Student: A phenylalanine on one of the target's helices looks like the landmark of this site. What surrounds it, and what faces it?

Tutor: The target is an ABM domain-containing protein from Pseudoalteromonas, and the binder is a nanobody. Every structure and outcome we discuss is a model's computed prediction; no experiment has tested any of them.
Target sequence: MSTNYVEIATFKLANGVTEADFLEQNEHFMAYIKAQPGLLYRSVSKHADSGVYTDLVYWNTLDDAKRVQAAFEHEPVCQQFAALIDKDSLSLALTEVVAQTPCSE
Starting nanobody: QVQLQESGGGLVQAGGSLRLSCAASGNTFYIKRTGWYRQAPGKEREFVAGITNRETDYADSVKGRFTISRDNAKNTVYLQMNSLKPEDTAVYYCAAKLVYDEGDYWGQGTQVTVSS

Predicted complex (target, then binder):
């Protein structure tokens, strides 16, 4: 029985990047991440007033999350996604899931 | 993985200043924290200063004299060292920790020598 993990990222878009630009690139990144072993769930939400985005990614195991971290060194789709983010605003955390509701199905 | 390269060390007289640089390459997006450590001859490596996106912190022995800062566009972290003392003589190391808490990545170090 594996421990699930959630990656929590908060960020603003880089200067000059529109939400439309971000969502277009996010479609490419979504296709990539859906294909990764161990992905359980992902959502990207936005705080309307501040323009801060929250990206939540649930992973089956810690190793699944680590494999995608390593991919940011080499995978163009990861690097292209990361380039749209204001790095000074970025907060990243990975936390252990200790309780959650079952997903539908 | 991350590669770190320190620069800016050298010889300086007591009371002088130096600025160290730590340039990062590789997986810089996932760097959670970058820090400076130092090791004097015959002593254990000790924490000097650290920086995240939100905060900085310092060892008590350097507070008010050293300032850590970051330029994300250059993937570089700086240590401004003022009012240097002979006790600050050491090899200074840059270290980075990635989000997932796998061990630190270390540079090769740069020598700082403060003469009296």
């Amino acid at each position: 029985m594996s421990t699930n993990y959630v990656e929590i990222a908060t960020f603003k878009l880089a200067n000059g990047v529109t939400e439309a630009d971000f969502l277009e690139q996010n479609e490419h990144f979504m296709a990539y991440i859906k294909a990764q072993p161990g992905l359980l769930y992902r959502s990207v939400s936005k705080h309307a007033d501040s323009g801060v985005y929250t990206d939540l990614v649930y992973w089956n195991t810690l190793d699944d999350a680590k494999r995608v971290q390593a991919a940011f060194e080499h995978e163009p789709v990861c690097q292209q996604f990361a380039a749209l983010i204001d790095k000074d605003s970025l907060s990243l955390a990975l936390t252990e899931v200790v309780a959650q509701t079952p997903c539908s199905e | 993985q991350v590669q770190l390269q320190e620069s800016g060390g050298g010889l300086v007289q007591a009371g002088g200043s130096l600025r160290l640089s730590c340039a990062a390459s590789g997986n810089t997006f996932y760097i959670k924290r970058t820090g400076w450590y130092r090791q004097a001859p015959g002593k254990e490596r000790e924490f000097v200063a650290g920086i995240t996106n939100r905060e900085t912190d310092y060892a008590d022995s350097v507070k008010g004299r050293f300032t850590i800062s970051r330029d994300n566009a250059k993937n570089t972290v700086y240590l401004q060292m003022n009012s240097l003392k002979p006790e600050d003589t050491a090899v200074y190391y840059c270290a980075a920790k990635l989000v997932y808490d796998e061990g630190d990545y270390w540079g090769q170090g740069t020598q700082v020598t403060v003469s009296s």
Numbers simply count along each chain. The landmark is target Phe72. Near it lie Lys66, Gln69 and Glu73 on helices, Glu7 and Leu92 on strands, and Leu90 in a loop. So the site mixes a greasy patch with polar and charged edges. In the starting model, binder Phe29 and Tyr30, in the first binding loop (CDR1), rest against Phe72.

Student: So if I introduce Arg54Leu in CDR2 and Tyr100Ser in CDR3, does binding go down?

Tutor: No, predicted binding goes up, and this becomes the working design. Arg54 hydrogen-bonds target Ser91, while Leu54 makes no lasting contact. Tyr100 bonds to Glu7 and lies against Ala65, Lys66, Gln69 and Leu94; Ser100 keeps only Lys66. Val99 gains Leu94. These contacts don't explain the improvement, and the pair can't be separated.

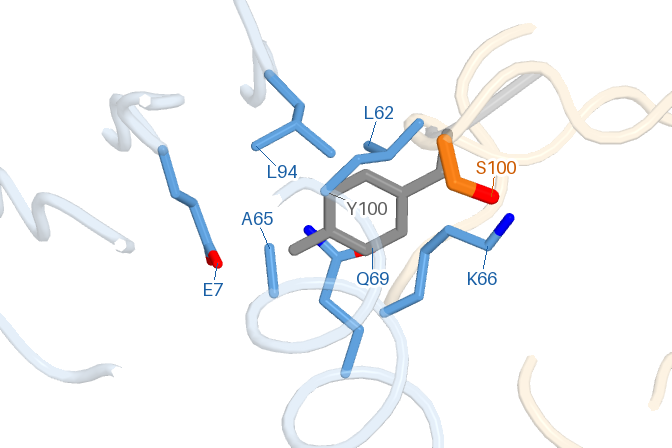
Close-up of Tyr100Ser with target Glu7, Leu62, Ala65, Lys66, Gln69 and Leu94; the old side chain is gray, the new one orange and the target blue. The close-ups each come from a single predicted structure, whose polar contacts are dashed; the discussion ignores those that don't recur across predictions.

Student: Might the Gly26His and Tyr30Met variant, with both changes in CDR1, be expected to bind the target more poorly?

Tutor: Yes, much poorer binding is expected, so the working design stays. Tyr30 hydrogen-bonds Glu7 and sits against Gln69, Phe72 and Leu92; Gly26 only grazes Glu73. With both substitutions, the model no longer places the binder reliably. Methionine lacks tyrosine's aromatic ring and hydroxyl, which may matter here, but histidine changes too.

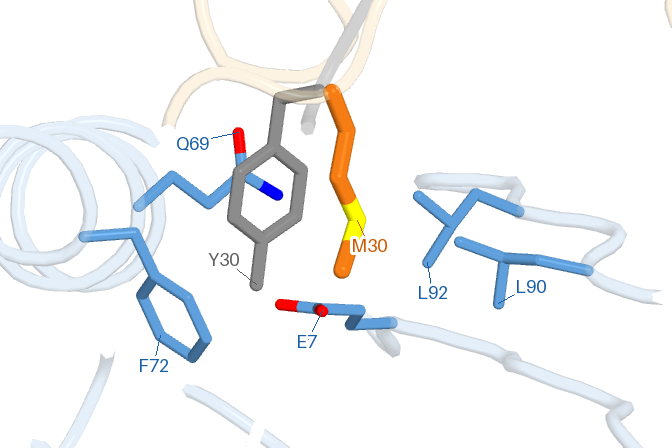
Close-up of Tyr30Met, laid onto the earlier design's pose, with target Glu7, Gln69, Phe72, Leu90 and Leu92.

Student: Explain whether the Tyr30Trp and Lys32Gln variant gains or loses affinity compared with the working design.

Tutor: It gains predicted affinity and becomes the working design. Trp30 keeps Tyr30's neighbors, Glu7, Gln69, Phe72 and Leu92, but trades the bond to Glu7 for one to the backbone of Gln69. Lys32 has no steady partner, whereas Gln32 hydrogen-bonds the backbone of Leu92. A broad aromatic and a neutral polar group plausibly suit these spots, though the pair shares the credit.

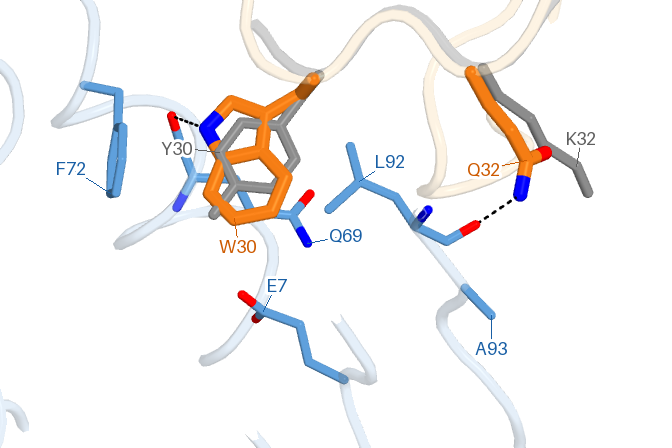
Close-up of Tyr30Trp and Lys32Gln with target Glu7, Gln69, Phe72, Leu92 and Ala93.

Student: So if I introduce Thr52Ile in CDR2, does binding go down?

Tutor: No, it is predicted to go up by a large margin, and Ile52 is carried forward. Neither Thr52 nor Ile52 touches the target. Next door, Asn53 gives up bonds to the backbones of Lys87 and Leu90 and takes up Ser91 and the backbone of Leu92. The substitution may act through that neighbor, but the contacts don't account for so large a gain.

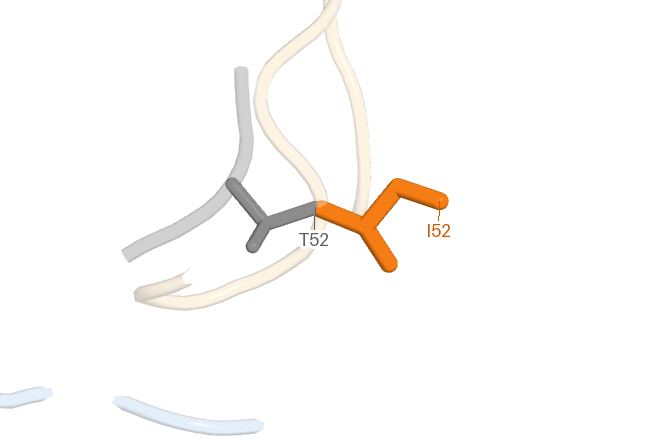
Close-up of Thr52Ile, with no target residue close enough to be drawn.

Student: Might the Phe29Leu and Glu102Leu variant, changed in CDR1 and CDR3, be expected to bind more poorly?

Tutor: Yes, poorer binding is expected, and the working design stands. Phe29 fills a pocket of Phe72, Ala82, Ile85 and Leu90; Leu29 reaches only Phe72 and Leu90. Glu102 forms a salt bridge with Lys66, and uncharged Leu102 cannot. Either loss could contribute; the pair doesn't say which dominates.

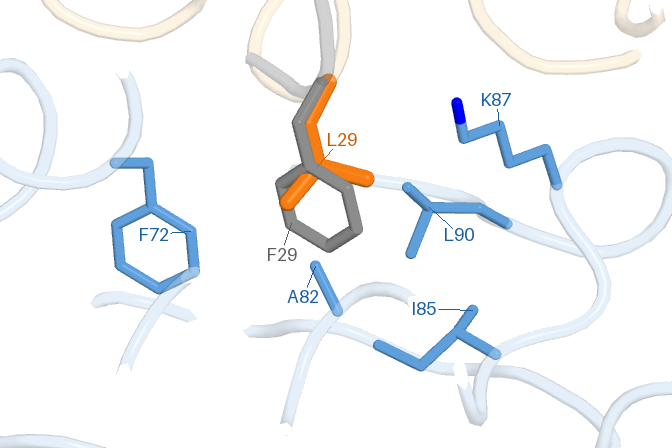
Close-up of Phe29Leu with target Phe72, Ala82, Ile85, Lys87 and Leu90.

Student: Explain whether the Gln32Glu and Ser100Asp variant gains or loses affinity compared with the working design.

Tutor: It loses predicted affinity, so neither substitution is kept. Gln32 hydrogen-bonds the backbone of Leu92; Glu32 merely skims that residue. Asp100 stays beside Lys66, as Ser100 does, without a modelled salt bridge. The lost bond at 32 may be part of the cost, but the two effects remain tangled.

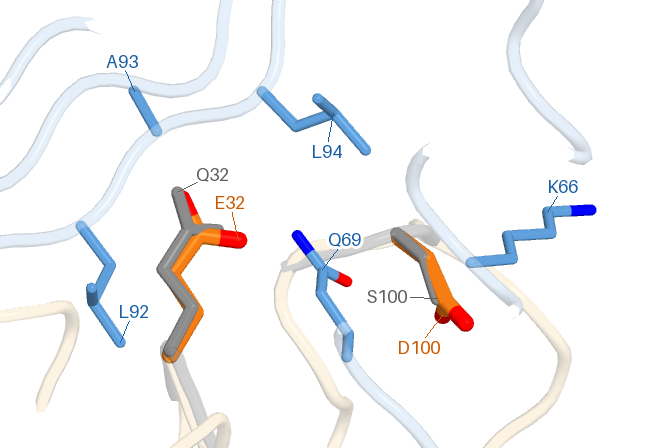
Close-up of Ser100Asp and Gln32Glu with target Lys66, Gln69, Leu92, Ala93 and Leu94.

Student: So if I introduce Ser100Tyr, restoring the starting residue by itself, does binding go down?

Tutor: Yes, predicted binding drops, and Ser100 stays. Yet Tyr100 makes more contacts: a bond to Glu7, a backbone bond to Gln69, and contact with Leu62, Ala65, Lys66 and Leu94. Meanwhile, Trp30 loses its bond to the Gln69 backbone, and Glu102 no longer rests on Lys66. Tyrosine's bulk may disturb those neighbors. A longer contact list is not automatically a better interface.

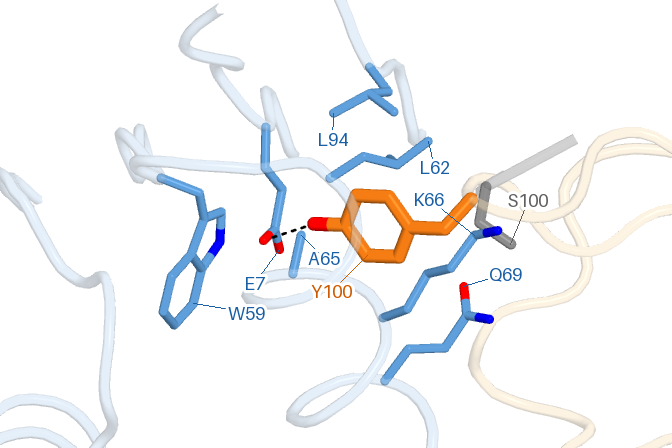
Close-up of Ser100Tyr with target Glu7, Trp59, Leu62, Ala65, Lys66, Gln69 and Leu94.

Student: Might the Phe29Leu and Leu54Trp variant be expected to bind the target more poorly?

Tutor: Yes, far poorer binding is expected, and the working design is unchanged. Leu29 again loses Ala82 and Ile85, though it picks up Lys87. Leu54, which now rests against Ser89, gives way to a tryptophan that only brushes Ser89 and Leu90. The large ring may simply not fit there, but Phe29Leu comes with it.

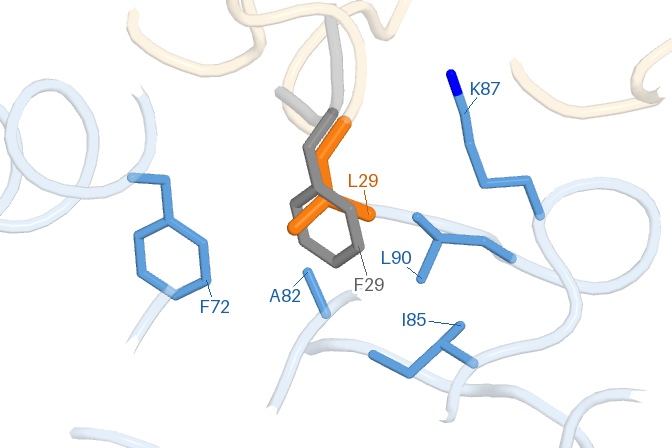
Close-up of Phe29Leu with target Phe72, Ala82, Ile85, Lys87 and Leu90.

Student: Explain whether the Glu102Asp variant gains or loses affinity compared with the working design.

Tutor: Neither; predicted affinity is about the same, and Glu102 is retained. Both side chains lie against Lys66 and form a salt bridge with it. They carry the same negative charge, which is probably why the shorter one serves as well.

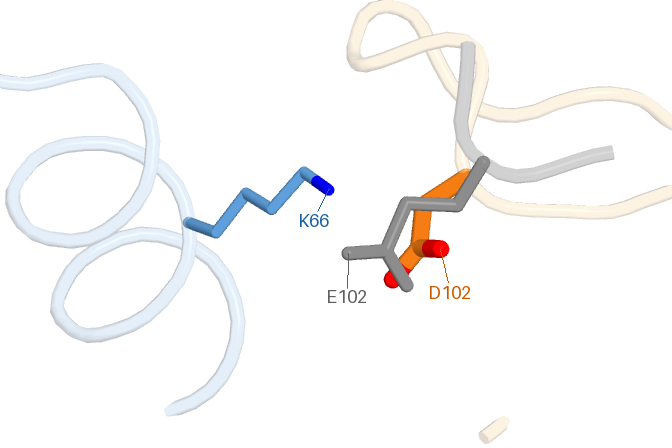
Close-up of Glu102Asp with target Lys66.

Student: So if I introduce Val99Leu in CDR3, does binding go down?

Tutor: No, it is predicted to hold steady, and the working design keeps Val99. Valine and leucine both cover Leu92, Ala93 and Leu94. Ser100 gains a bond to Gln69 while Glu102 loses its packing against Lys66. The likely reason is that both residues are modest in size and greasy, like the surface they meet.

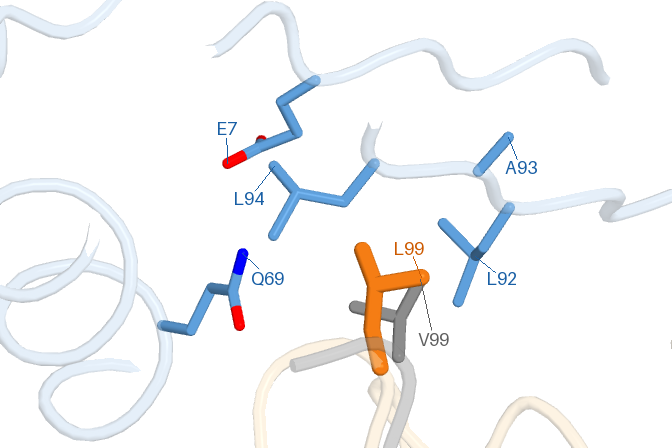
Close-up of Val99Leu with target Glu7, Gln69, Leu92, Ala93 and Leu94.

Student: Might the Asn27Gln and Gly103Tyr variant, with changes in CDR1 and CDR3, be expected to bind more poorly?

Tutor: No; it should bind better, and it becomes the working design. Asn27 bonds to the backbone of Gln69 and touches Glu73; Gln27 drops that bond but lies against Ala70 and Glu73. Neither Gly103 nor Tyr103 has a steady target contact. Elsewhere, Ser100 bonds to Gln69 and Asp101 forms a salt bridge with Lys66. Those additions may help, but neither substitution can claim them.

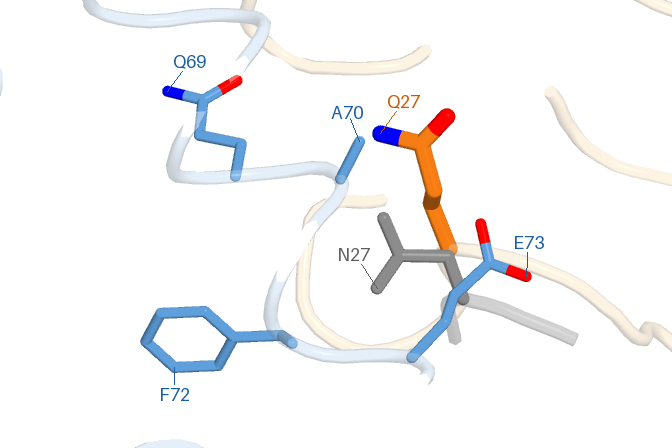
Close-up of Asn27Gln with target Gln69, Ala70, Phe72 and Glu73.

Student: Explain whether the Val99Trp variant gains or loses affinity compared with the working design.

Tutor: It loses a great deal of predicted affinity, so Val99 stays. Trp99 meets Ser91 and Leu92 but abandons Ala93 and Leu94. Around it, Gln32 loses its bond to the Leu92 backbone and Trp30 leaves Glu7. Since leucine is tolerated here, sheer size is the likely problem.

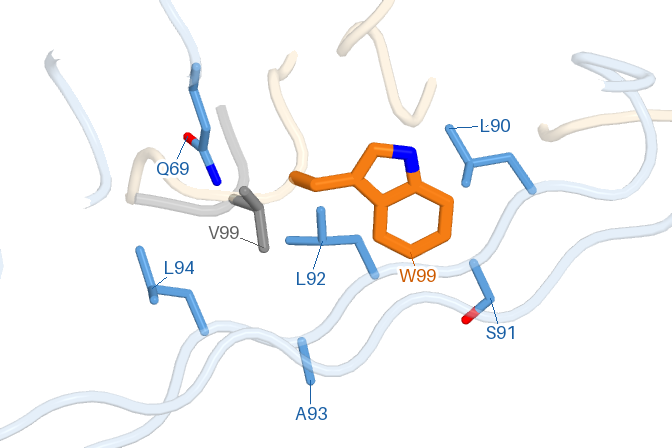
Close-up of Val99Trp with target Gln69, Leu90, Ser91, Leu92, Ala93 and Leu94.

Student: So if I introduce Leu54Phe and Ser100Arg, does binding go down?

Tutor: Yes, it is predicted to drop sharply, and the working design remains. Leu54 sits against Ser89, while Ser100 touches Lys66 and bonds to Gln69. With both replaced, the model finds no dependable placement. Arginine beside Lys66 brings two positive charges together, a plausible penalty, but phenylalanine may share the blame.

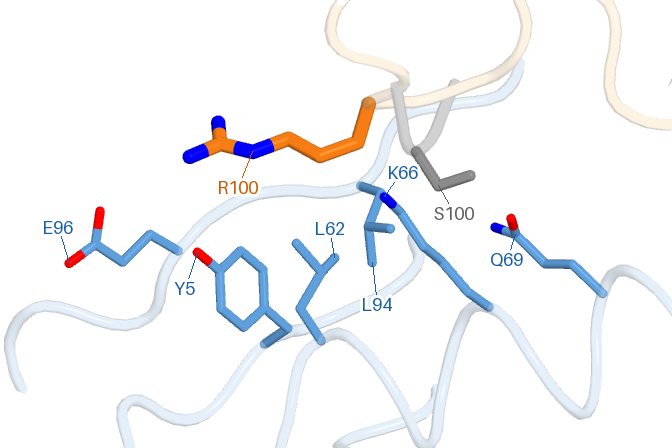
Close-up of Ser100Arg with target Tyr5, Leu62, Lys66, Gln69, Leu94 and Glu96.

Student: Might the Phe29Leu and Leu54Arg variant be expected to bind the target more poorly?

Tutor: Yes, much poorer binding is expected, so neither is adopted. Leu29 keeps Phe72 and Leu90, gains Lys87 and loses Ala82 and Ile85. Arg54 swaps Ser89 for Asp88, bonding to its backbone, while Asn53 loses its bond to Ser91. Leucine's smaller greasy surface may hurt at 29, but arginine's share is unknown.

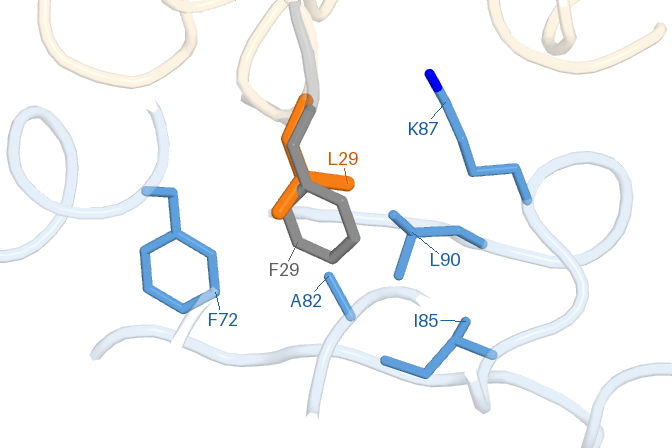
Close-up of Phe29Leu with target Phe72, Ala82, Ile85, Lys87 and Leu90.

Student: Explain whether the Leu54Pro and Ser100Thr variant gains or loses affinity compared with the working design.

Tutor: It loses much predicted affinity, and the working design stands. Pro54 has no steady contact. Thr100 touches Lys66 and Leu94 but loses the bond to Gln69. Asn53 also gives up Ser91 and the Leu92 backbone for the backbone of Leu90. Those lost polar contacts may matter, whichever substitution causes them.

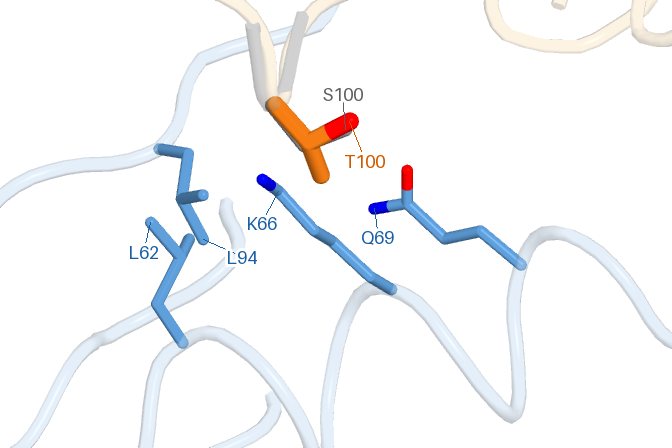
Close-up of Ser100Thr with target Leu62, Lys66, Gln69 and Leu94.

Student: So if I introduce Trp30Ser alone, does binding go down?

Tutor: Yes, predicted binding falls steeply, and Trp30 stays. Trp30 covers Glu7, Gln69, Phe72 and Leu92 and bonds to the Gln69 backbone. With serine, the model can't settle on a reliable pose. Serine is probably too small to replace that aromatic surface.

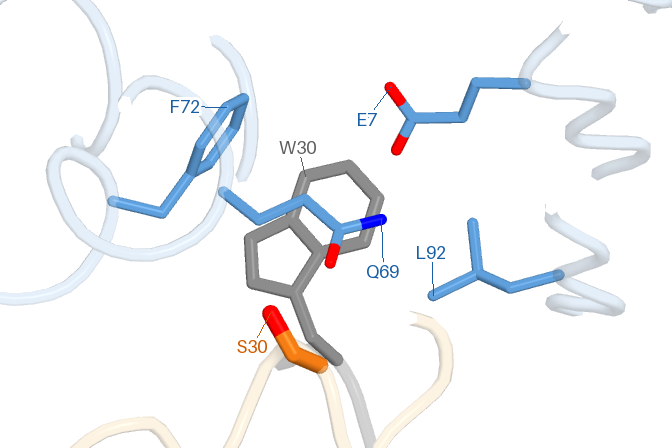
Close-up of Trp30Ser with target Glu7, Gln69, Phe72 and Leu92.

Student: Might the Phe29Arg and Asn53Gly variant be expected to bind the target more poorly?

Tutor: Yes, far poorer binding is expected, and the working design is kept. Arg29 gains a salt bridge with Glu73 but retains only Phe72 from the greasy pocket. Gly53 has no side chain to bond with Ser91 or the Leu92 backbone. Both losses may count, in unknown proportion.

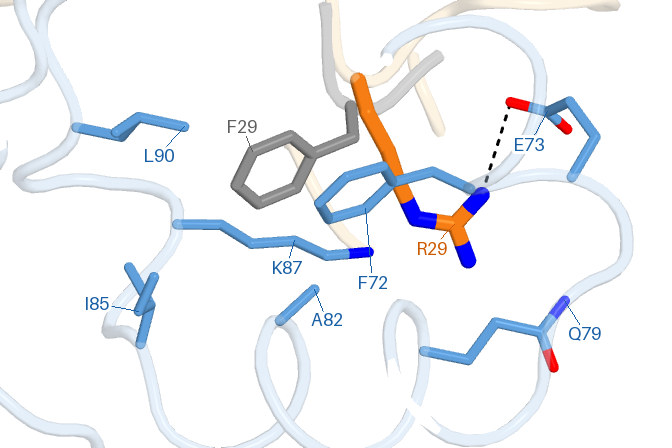
Close-up of Phe29Arg with target Phe72, Glu73, Gln79, Ala82, Ile85, Lys87 and Leu90.

Student: Which design finishes best?

Tutor: The one formed by Asn27Gln and Gly103Tyr, on top of the earlier gains. It is predicted to bind far better than the start, with a confidently modelled interface.
Final sequence: QVQLQESGGGLVQAGGSLRLSCAASGQTFWIQRTGWYRQAPGKEREFVAGIINLETDYADSVKGRFTISRDNAKNTVYLQMNSLKPEDTAVYYCAAKLVSDEYDYWGQGTQVTVSS

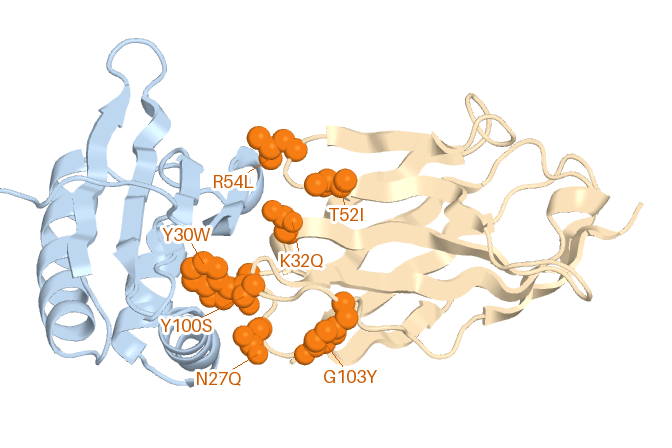
The whole final complex, with the target pale blue, the binder pale orange and the side chains that differ from the start shown as orange spheres.

Student: What does this target want from a binder?

Tutor: The predictions favor a large aromatic at 30, over Phe72 and Leu92; serine alone fails there, while tryptophan's edge over tyrosine comes from a pair. They also favor phenylalanine at 29, since leucine and arginine appear only in losing variants, though always with a partner. Position 99 wants a modest greasy residue: valine or leucine, not tryptophan.

For polar contacts, keep Gln32 and Asn53, which reach the strand around Ser91 and Leu92; the evidence against Glu32 and Gly53 comes from pairs. Opposite Lys66, an acid at 102 is reasonable, and aspartate matches glutamate. At 100, small serine is favored over tyrosine; aspartate, arginine and threonine also sit in losing pairs. Leu54 seems best left alone, as tryptophan, phenylalanine, arginine and proline all accompany losses, again never singly. Ile52 helps without touching the target, for reasons the contacts leave open.

Above all, avoid bulk at 99 and 100, avoid shrinking 30, and don't judge a substitution by how many contacts it adds.